The target is a thioredoxin family protein from Bacillota.

Target sequence: MKEITYFYLKGCPYCRKADVLIERLIGENPHFADIPITKIEESENPEIAESYDYYYVPCLWIGQEKLHEGAPTKEQMRKALERALEE

Starting nanobody, numbered sequentially along its chain: QVQLVESGGSLVQPGGSLRLSCAASGRTLSHYVVGWFRQAPGKEREFVAAITWSKGRTNYADSAKGRFTLSRDNTKNTVYLQMNSLKPDDTAVYYCAAKEGISFFPDEDMYDYWGQGTQVTVSS

The two are predicted to dock like this:
Amino acid sequence: MKEITYFYLKGCPYCRKADVLIERLIGENPHFADIPITKIEESENPEIAESYDYYYVPCLWIGQEKLHEGAPTKEQMRKALERALEE
Amino acid sequence: QVQLVESGGSLVQPGGSLRLSCAASGRTLSHYVVGWFRQAPGKEREFVAAITWSKGRTNYADSAKGRFTLSRDNTKNTVYLQMNSLKPDDTAVYYCAAKEGISFFPDEDMYDYWGQGTQVTVSS
Repeated sequence: MKEITYFYLKGCPYCRKADVLIERLIGENPHFADIPITKIEESENPEIAESYDYYYVPCLWIGQEKLHEGAPTKEQMRKALERALEE
Repeated sequence: QVQLVESGGSLVQPGGSLRLSCAASGRTLSHYVVGWFRQAPGKEREFVAAITWSKGRTNYADSAKGRFTLSRDNTKNTVYLQMNSLKPDDTAVYYCAAKEGISFFPDEDMYDYWGQGTQVTVSS
């Protein structure tokens, strides 16, 4: 499985929605709980955040592959988690 | 610790142009997004456009696309909003705002620092 890098901004309602959706998806499929997710707050880590090419948070990555950017849906979050489980 | 001062608001005729300035003071702009919002009489304040300080990436509301252009001068700590083809619907108080980080938001609640506003009036 692969590690997800997750950029967020403190106070962002879309980021709160992504967190809730991910937690719900883990409850539905326990294999998602095994995925390492590194959350990075962009205002506290601006140099790291600027090294990635994105405009909107939440923004999810595996290495330099962008999985998601912006307001999330459940299906979008599921696809990101499924991608991390792939070989 | 960031202070923002808008200038350049004026009365103009429809089809005219204005350049607004947002001068920032303080020590911590390198990783900020500077945005413009506007509020017409009796309406909620709405997002117009924003620019990242470090790389100059821009994001425009649909109402601004094609007519308004953002730029910045890092040596003067100033963001400019060039407004062309002005319409009566553009009449509003224009506010400069800033938030930490690099991502764009149309939601004014995400911006921590605000100027006092500059009046733009478009009328014949």

All structures and binding outcomes here come from computed predictions, not from measurement.

## Mutant 1: R57T/G101A

Predicted binding by the R57T/G101A mutant trails that of the starting design, which remains the incumbent. In CDR2, binder R57 forms a salt bridge with target D53, hydrogen-bonds to the backbone of target Y54 and rests against target Y55. Threonine keeps only the Y55 contact. In CDR3, A101 reaches target L9, but binder K99 loses its salt bridge to target E42. The lost charge pairs may outweigh the new packing, though the two swaps cannot be judged separately.

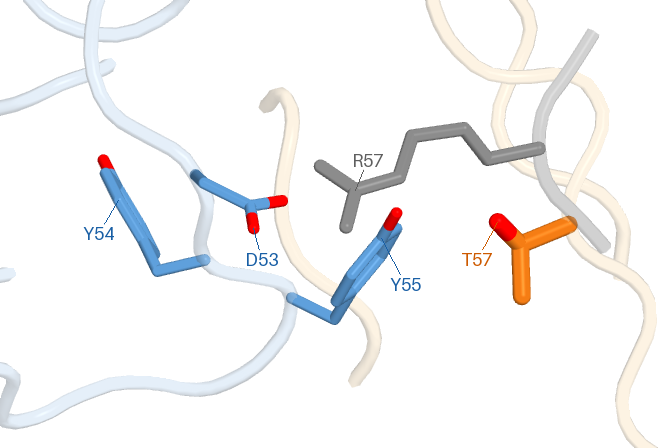
R57T beside target D53, Y54 and Y55, with the old side chain in gray, the new one in orange and target residues in blue. Only one of the repeated predictions is pictured each time, with dashes for its possible hydrogen bonds; the text goes by what most predictions agree on, which may be fewer bonds.

## Mutant 2: H31L/S54Y/S103I

Given H31L/S54Y/S103I, binding is expected to be greatly diminished. No reliable complex is predicted, so only the old contacts offer clues. Binder H31, in CDR1, lies against target P46, and binder S54 hydrogen-bonds to target E50. Binder S103 bonds to target E42 through both backbone and hydroxyl while fitting against target Y56 and V57. Isoleucine lacks that hydroxyl and adds bulk, making it one plausible cause.

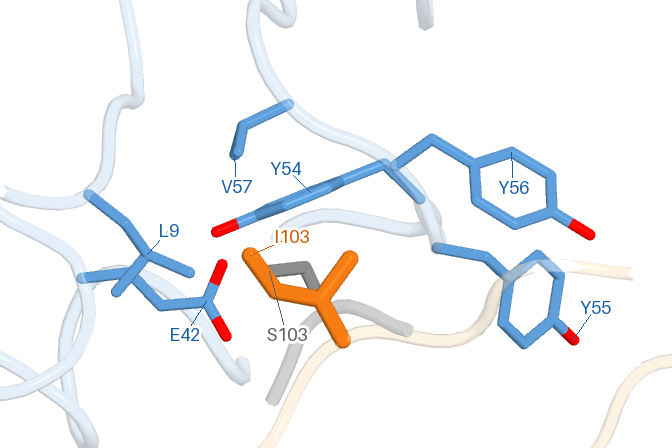
S103I among target L9, E42, Y56 and V57.

## Mutant 3: E100L/G101T/S103F

With E100L/G101T/S103F, modelled binding drops sharply, and the nanobody cannot be placed with confidence. Binder E100 and G101 only graze the target near S43, so they have little contact to lose. Phenylalanine at 103, however, cannot reproduce the serine's side-chain bond to target E42, and its ring may not fit.

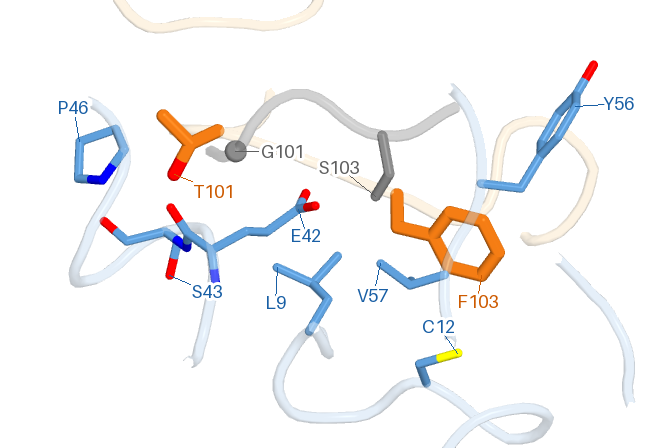
S103F and G101T laid onto the earlier design's pose, near target E42, S43, Y56 and V57.

## Mutant 4: R57H/N59Q/F104W

Applied to the incumbent, R57H/N59Q/F104W is predicted to be detrimental to binding. Histidine stays against target Y55 but gives up the arginine's polar bonds, and glutamine loses the hydrogen bond from binder N59 to target Y56. In CDR3, W104 retains the backbone-to-backbone bond with target Y55, yet packs only against target Y56, where phenylalanine met both tyrosines. Each swap removes something, so the cost may be shared.

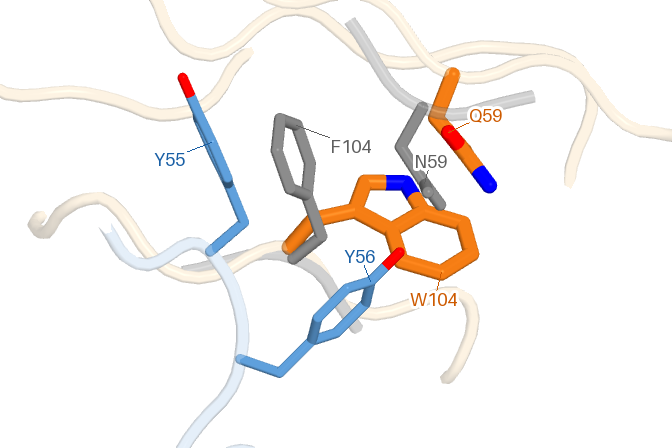
F104W and N59Q beside target Y55 and Y56.

## Mutant 5: W53F/S54R/I102K

The predicted effect of W53F/S54R/I102K is an increase in binding, and this mutant becomes the incumbent. Binder K102 keeps the backbone bond to target E42 and adds hydrogen bonds to the backbones of target A49, Y52 and Y54. Lysine seems well suited here: its hydrocarbon stem packs much as isoleucine does, while its amino group can donate to carbonyl oxygens.

Binder R54 trades the serine's hydrogen bond to target E50 for packing there and a salt bridge with target E47. Binder position 53 has no steady contact before or after. Together the gains apparently offset the lost bonds from binder R57 to target Y54 and from binder K99 to target E42.

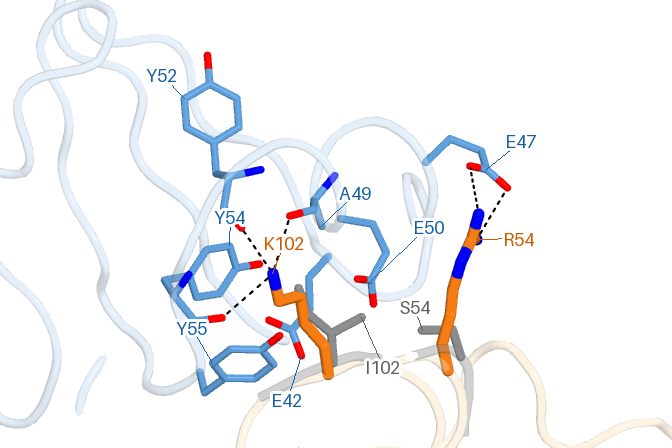
I102K and S54R with target E42, E47, A49, E50, Y52 and Y54.

## Mutant 6: R57L/K102E/F104L

If tested, R57L/K102E/F104L is expected to come out far behind the incumbent. No dependable binding mode emerges. Glutamate at 102 cannot donate the lysine's side-chain hydrogen bonds and would bring negative charge toward target carbonyls and E42. The two leucines may also fit less well against target Y55 and Y56.

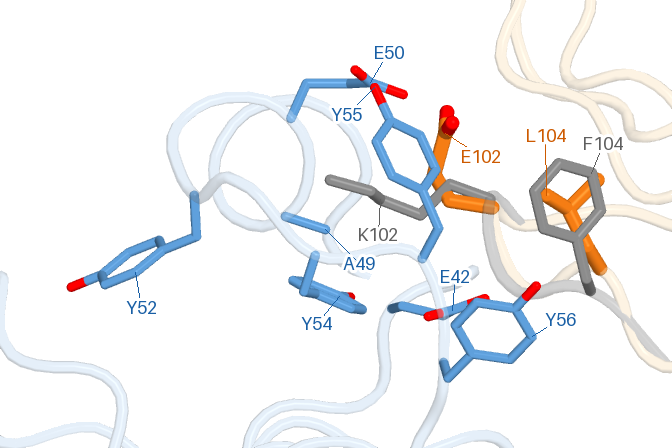
K102E and F104L laid onto the earlier design's pose, near target E42, A49, Y52, Y54, Y55 and Y56.

## Mutant 7: R54Y/R57V

Computed binding by the R54Y/R57V mutant surpasses that of the incumbent, and both swaps carry forward. Binder Y54 lies against target E50 without the arginine's salt bridge to target E47. Binder V57 takes over the packing against target Y55, by now the only steady contact of R57. No new contact explains the gain, although less flexible side chains may pack at a smaller entropic cost.

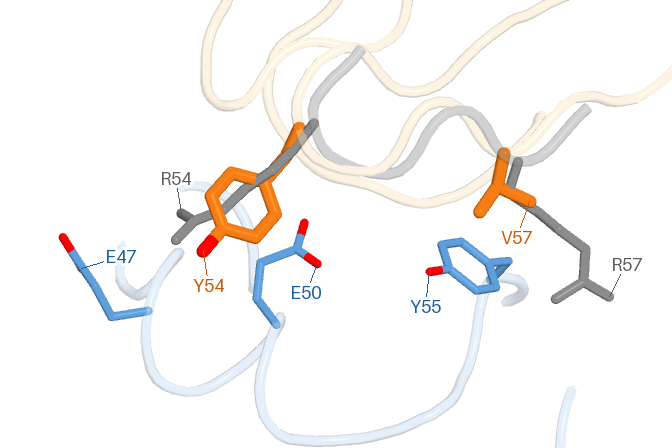
R54Y and R57V beside target E47, E50 and Y55.

## Mutant 8: Y54R/S103A/F105Y

Given Y54R/S103A/F105Y, much weaker binding is expected. Binder R54 still touches target E50. A103 keeps the backbone bond to target E42 but loses the side-chain bond. Binder F105 occupies a hydrophobic patch of target L9, C12 and V57, whereas tyrosine moves to target P13 and Y14, perhaps because its hydroxyl is costly to bury. Either CDR3 swap could account for the decline.

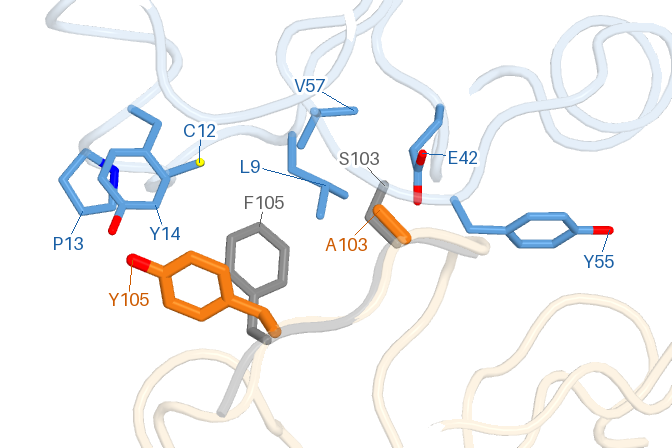
S103A and F105Y with target L9, C12, P13, Y14, E42 and V57.

## Mutant 9: T52V/K55E/S103R

With T52V/K55E/S103R, predicted binding falls steeply, leaving no trustworthy complex to inspect. Valine resembles binder T52, which leans on target Y55, but the other swaps are drastic. Glutamate cannot replace binder K55 as a donor to the backbone of target E50, and arginine may be too long for the serine's site beside target E42, despite its complementary charge.

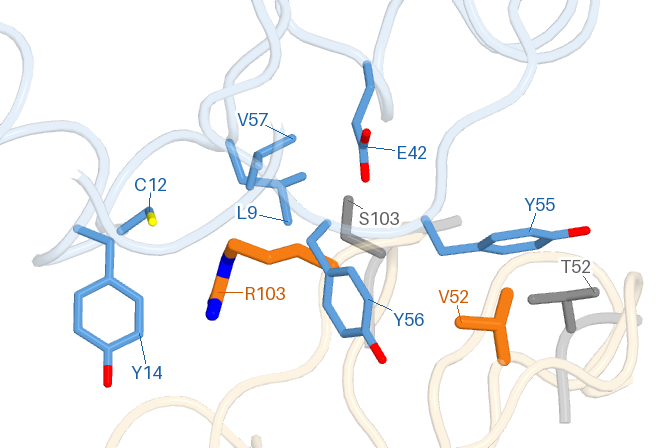
S103R and T52V near target E42, Y55, Y56 and V57.

## Mutant 10: T52N/D109G

The T52N/D109G pair is predicted to harm binding. Asparagine largely loses the threonine's contact with target Y55, while binder position 109 has no steady contact in either form. Target E50 gains hydrogen bonds from binder H31 and Y54 but loses its bond from binder K55. New hydrogen bonds alone evidently do not ensure a better prediction.

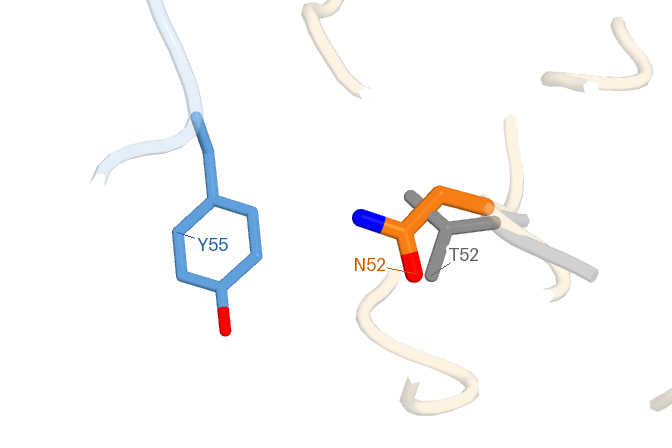
T52N beside target Y55.

## Mutant 11: T52N/K55R

For T52N/K55R, the computed change in binding is a decrease. This time binder N52 does pack against target Y55, but binder R55 gives up the lysine's bond to the target E50 backbone and only brushes target D53 and Y55. Binder H31 again bonds to target E50. Both T52N mutants lose the K55 bond, which suggests that it matters, though asparagine could carry its own cost.

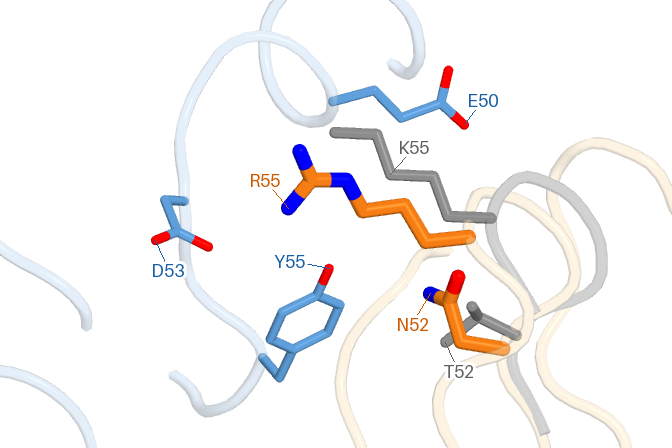
K55R and T52N with target E50, D53 and Y55.

## Mutant 12: T52I/K99D/S103A

In a test, T52I/K99D/S103A would be expected to finish far behind the incumbent. Its placement on the target is uncertain. Alanine again removes the hydroxyl that bonds to target E42, and aspartate at 99 would put a like charge near that glutamate. Isoleucine also adds bulk beside target Y55.

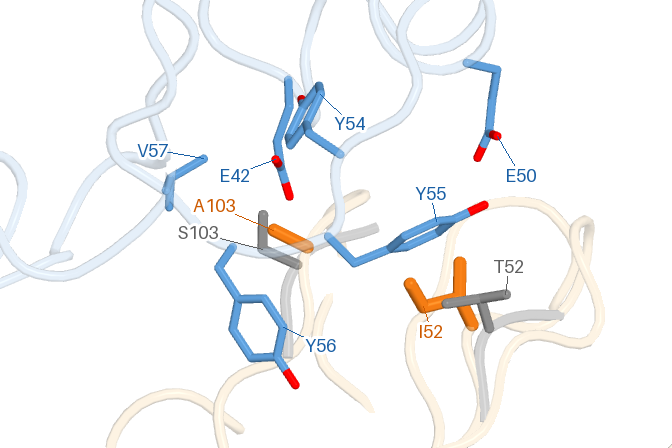
S103A and T52I laid onto the earlier design's pose, near target E42, Y55, Y56 and V57.

## Mutant 13: V57F/G101Y/F104A

Modelled binding by the V57F/G101Y/F104A mutant falls far short of the incumbent's, and no convincing complex forms. Alanine removes the binder ring that lies against target Y55 and Y56. The new rings at binder positions 57 and 101 replace small residues and may crowd the interface, but these effects cannot be separated.

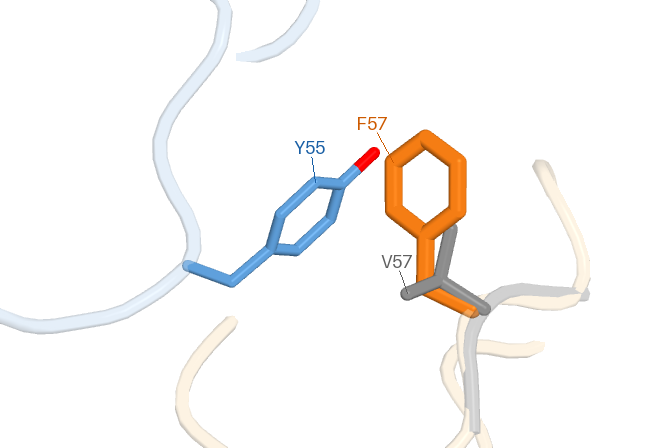
V57F laid onto the earlier design's pose, beside target Y55.

## Mutant 14: Y54R/K102N

Given Y54R/K102N, binding is expected to be diminished. Binder N102 still bonds to the backbones of target A49 and Y54, but loses the bond to target Y52 and the packing against target Y55, probably because it is shorter than lysine. Binder M110 also leaves target C12. New contacts, including a salt bridge from binder R54 to target E50, apparently do not compensate.

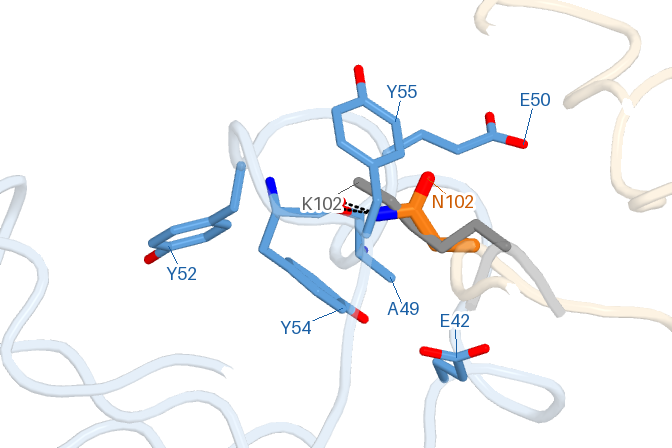
K102N among target E42, A49, E50, Y52, Y54 and Y55.

## Mutant 15: N59R/K99L/E100K

With N59R/K99L/E100K, predicted binding rises, and this mutant becomes the incumbent. All three old residues make only glancing contact. Now binder R59 both hydrogen-bonds to and lies against target Y56, L99 meets the hydrophobic target L9, and K100 rests on target S43. The gain plausibly comes from engaging loose positions while leaving the established contacts intact, though no single swap can claim it.

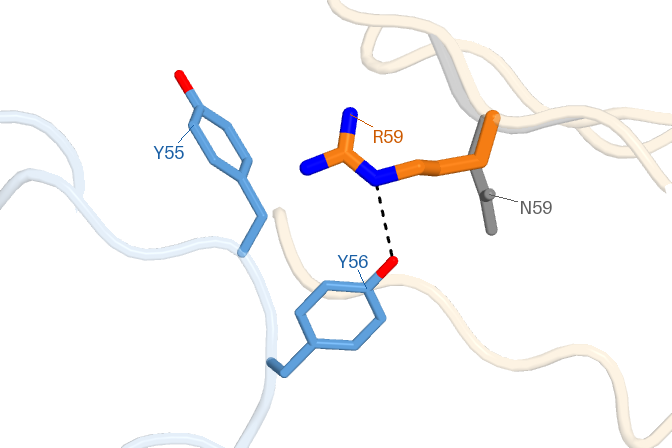
N59R beside target Y55 and Y56.

## Mutant 16: Y54K/S103V/F104Y

Applied to the incumbent, Y54K/S103V/F104Y is predicted to be severely detrimental, with no reliable bound structure. Valine's side chain cannot hydrogen-bond to target E42. Lysine removes the binder ring beside target E50, and tyrosine adds a hydroxyl near target Y55 and Y56. The serine's loss fits the earlier pattern, but any of these may contribute.

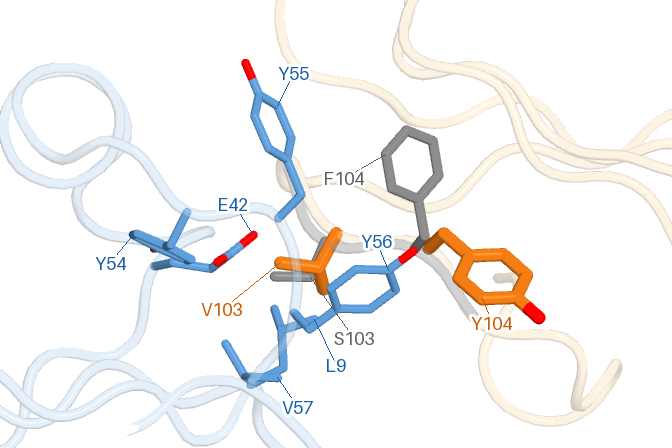
S103V and F104Y near target E42, Y55, Y56 and V57.

## Mutant 17: K100I/S103T/F105L

If tested, K100I/S103T/F105L is predicted to land far behind the incumbent. Binder I100 still meets target S43, and T103 preserves the backbone and side-chain bonds to target E42. Binder L105, however, scarcely reaches target L9 and leaves target C12 and V57. Binder K55 and L99 lose their contacts too. A hydroxyl at 103 is therefore not sufficient, and the vacated hydrophobic patch or threonine's extra methyl may be responsible.

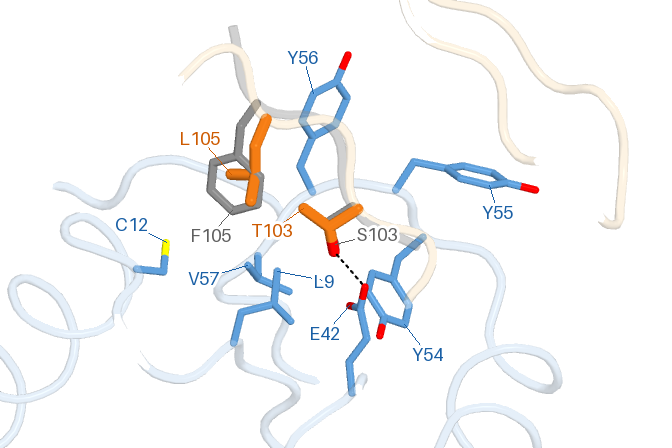
S103T and F105L with target L9, C12, E42, Y56 and V57.

## The resulting design

Mutant 15 is the best design overall, with predicted binding far better than at the start and a confidently modelled interface. It carries W53F/S54Y/R57V/N59R/K99L/E100K/I102K.

Final sequence: QVQLVESGGSLVQPGGSLRLSCAASGRTLSHYVVGWFRQAPGKEREFVAAITFYKGVTRYADSAKGRFTLSRDNTKNTVYLQMNSLKPDDTAVYYCAALKGKSFFPDEDMYDYWGQGTQVTVSS

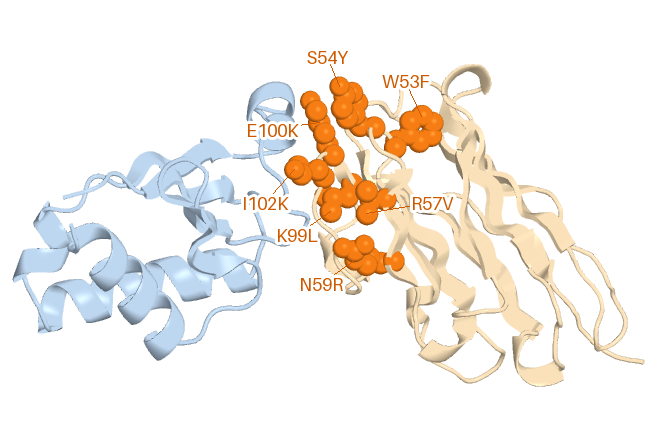
The final complex, with the target in pale blue, the binder in pale orange and side chains that differ from the start as orange spheres.

## What this target wants from a binder

The predictions favor an interface centered on binder residues 102 to 105. Position 102 suits a long, positive donor such as lysine, reaching the backbones of target A49, Y52 and Y54. Position 103 suits a small serine bonded to target E42. Phenylalanine is favored at 104, against target Y55 and Y56, and at 105, against target L9, C12 and V57, with binder M110 covering the adjoining surface.

Around this center, the predictions favor compact binder residues T52 and V57 against target Y55, binder Y54 and K55 at target E50, and binder R59 at target Y56. Binder H31, L99 and K100 extend the packing to target P46, L9 and S43, respectively.

They disfavor replacing binder S103, altering either phenylalanine, or placing acidic side chains at binder positions 55, 99 and 102, near the target's glutamates and backbone carbonyls. Every mutant combines several swaps, so each positional preference is an inference. The most consistent concerns S103, whose replacement always accompanies a large loss of predicted binding.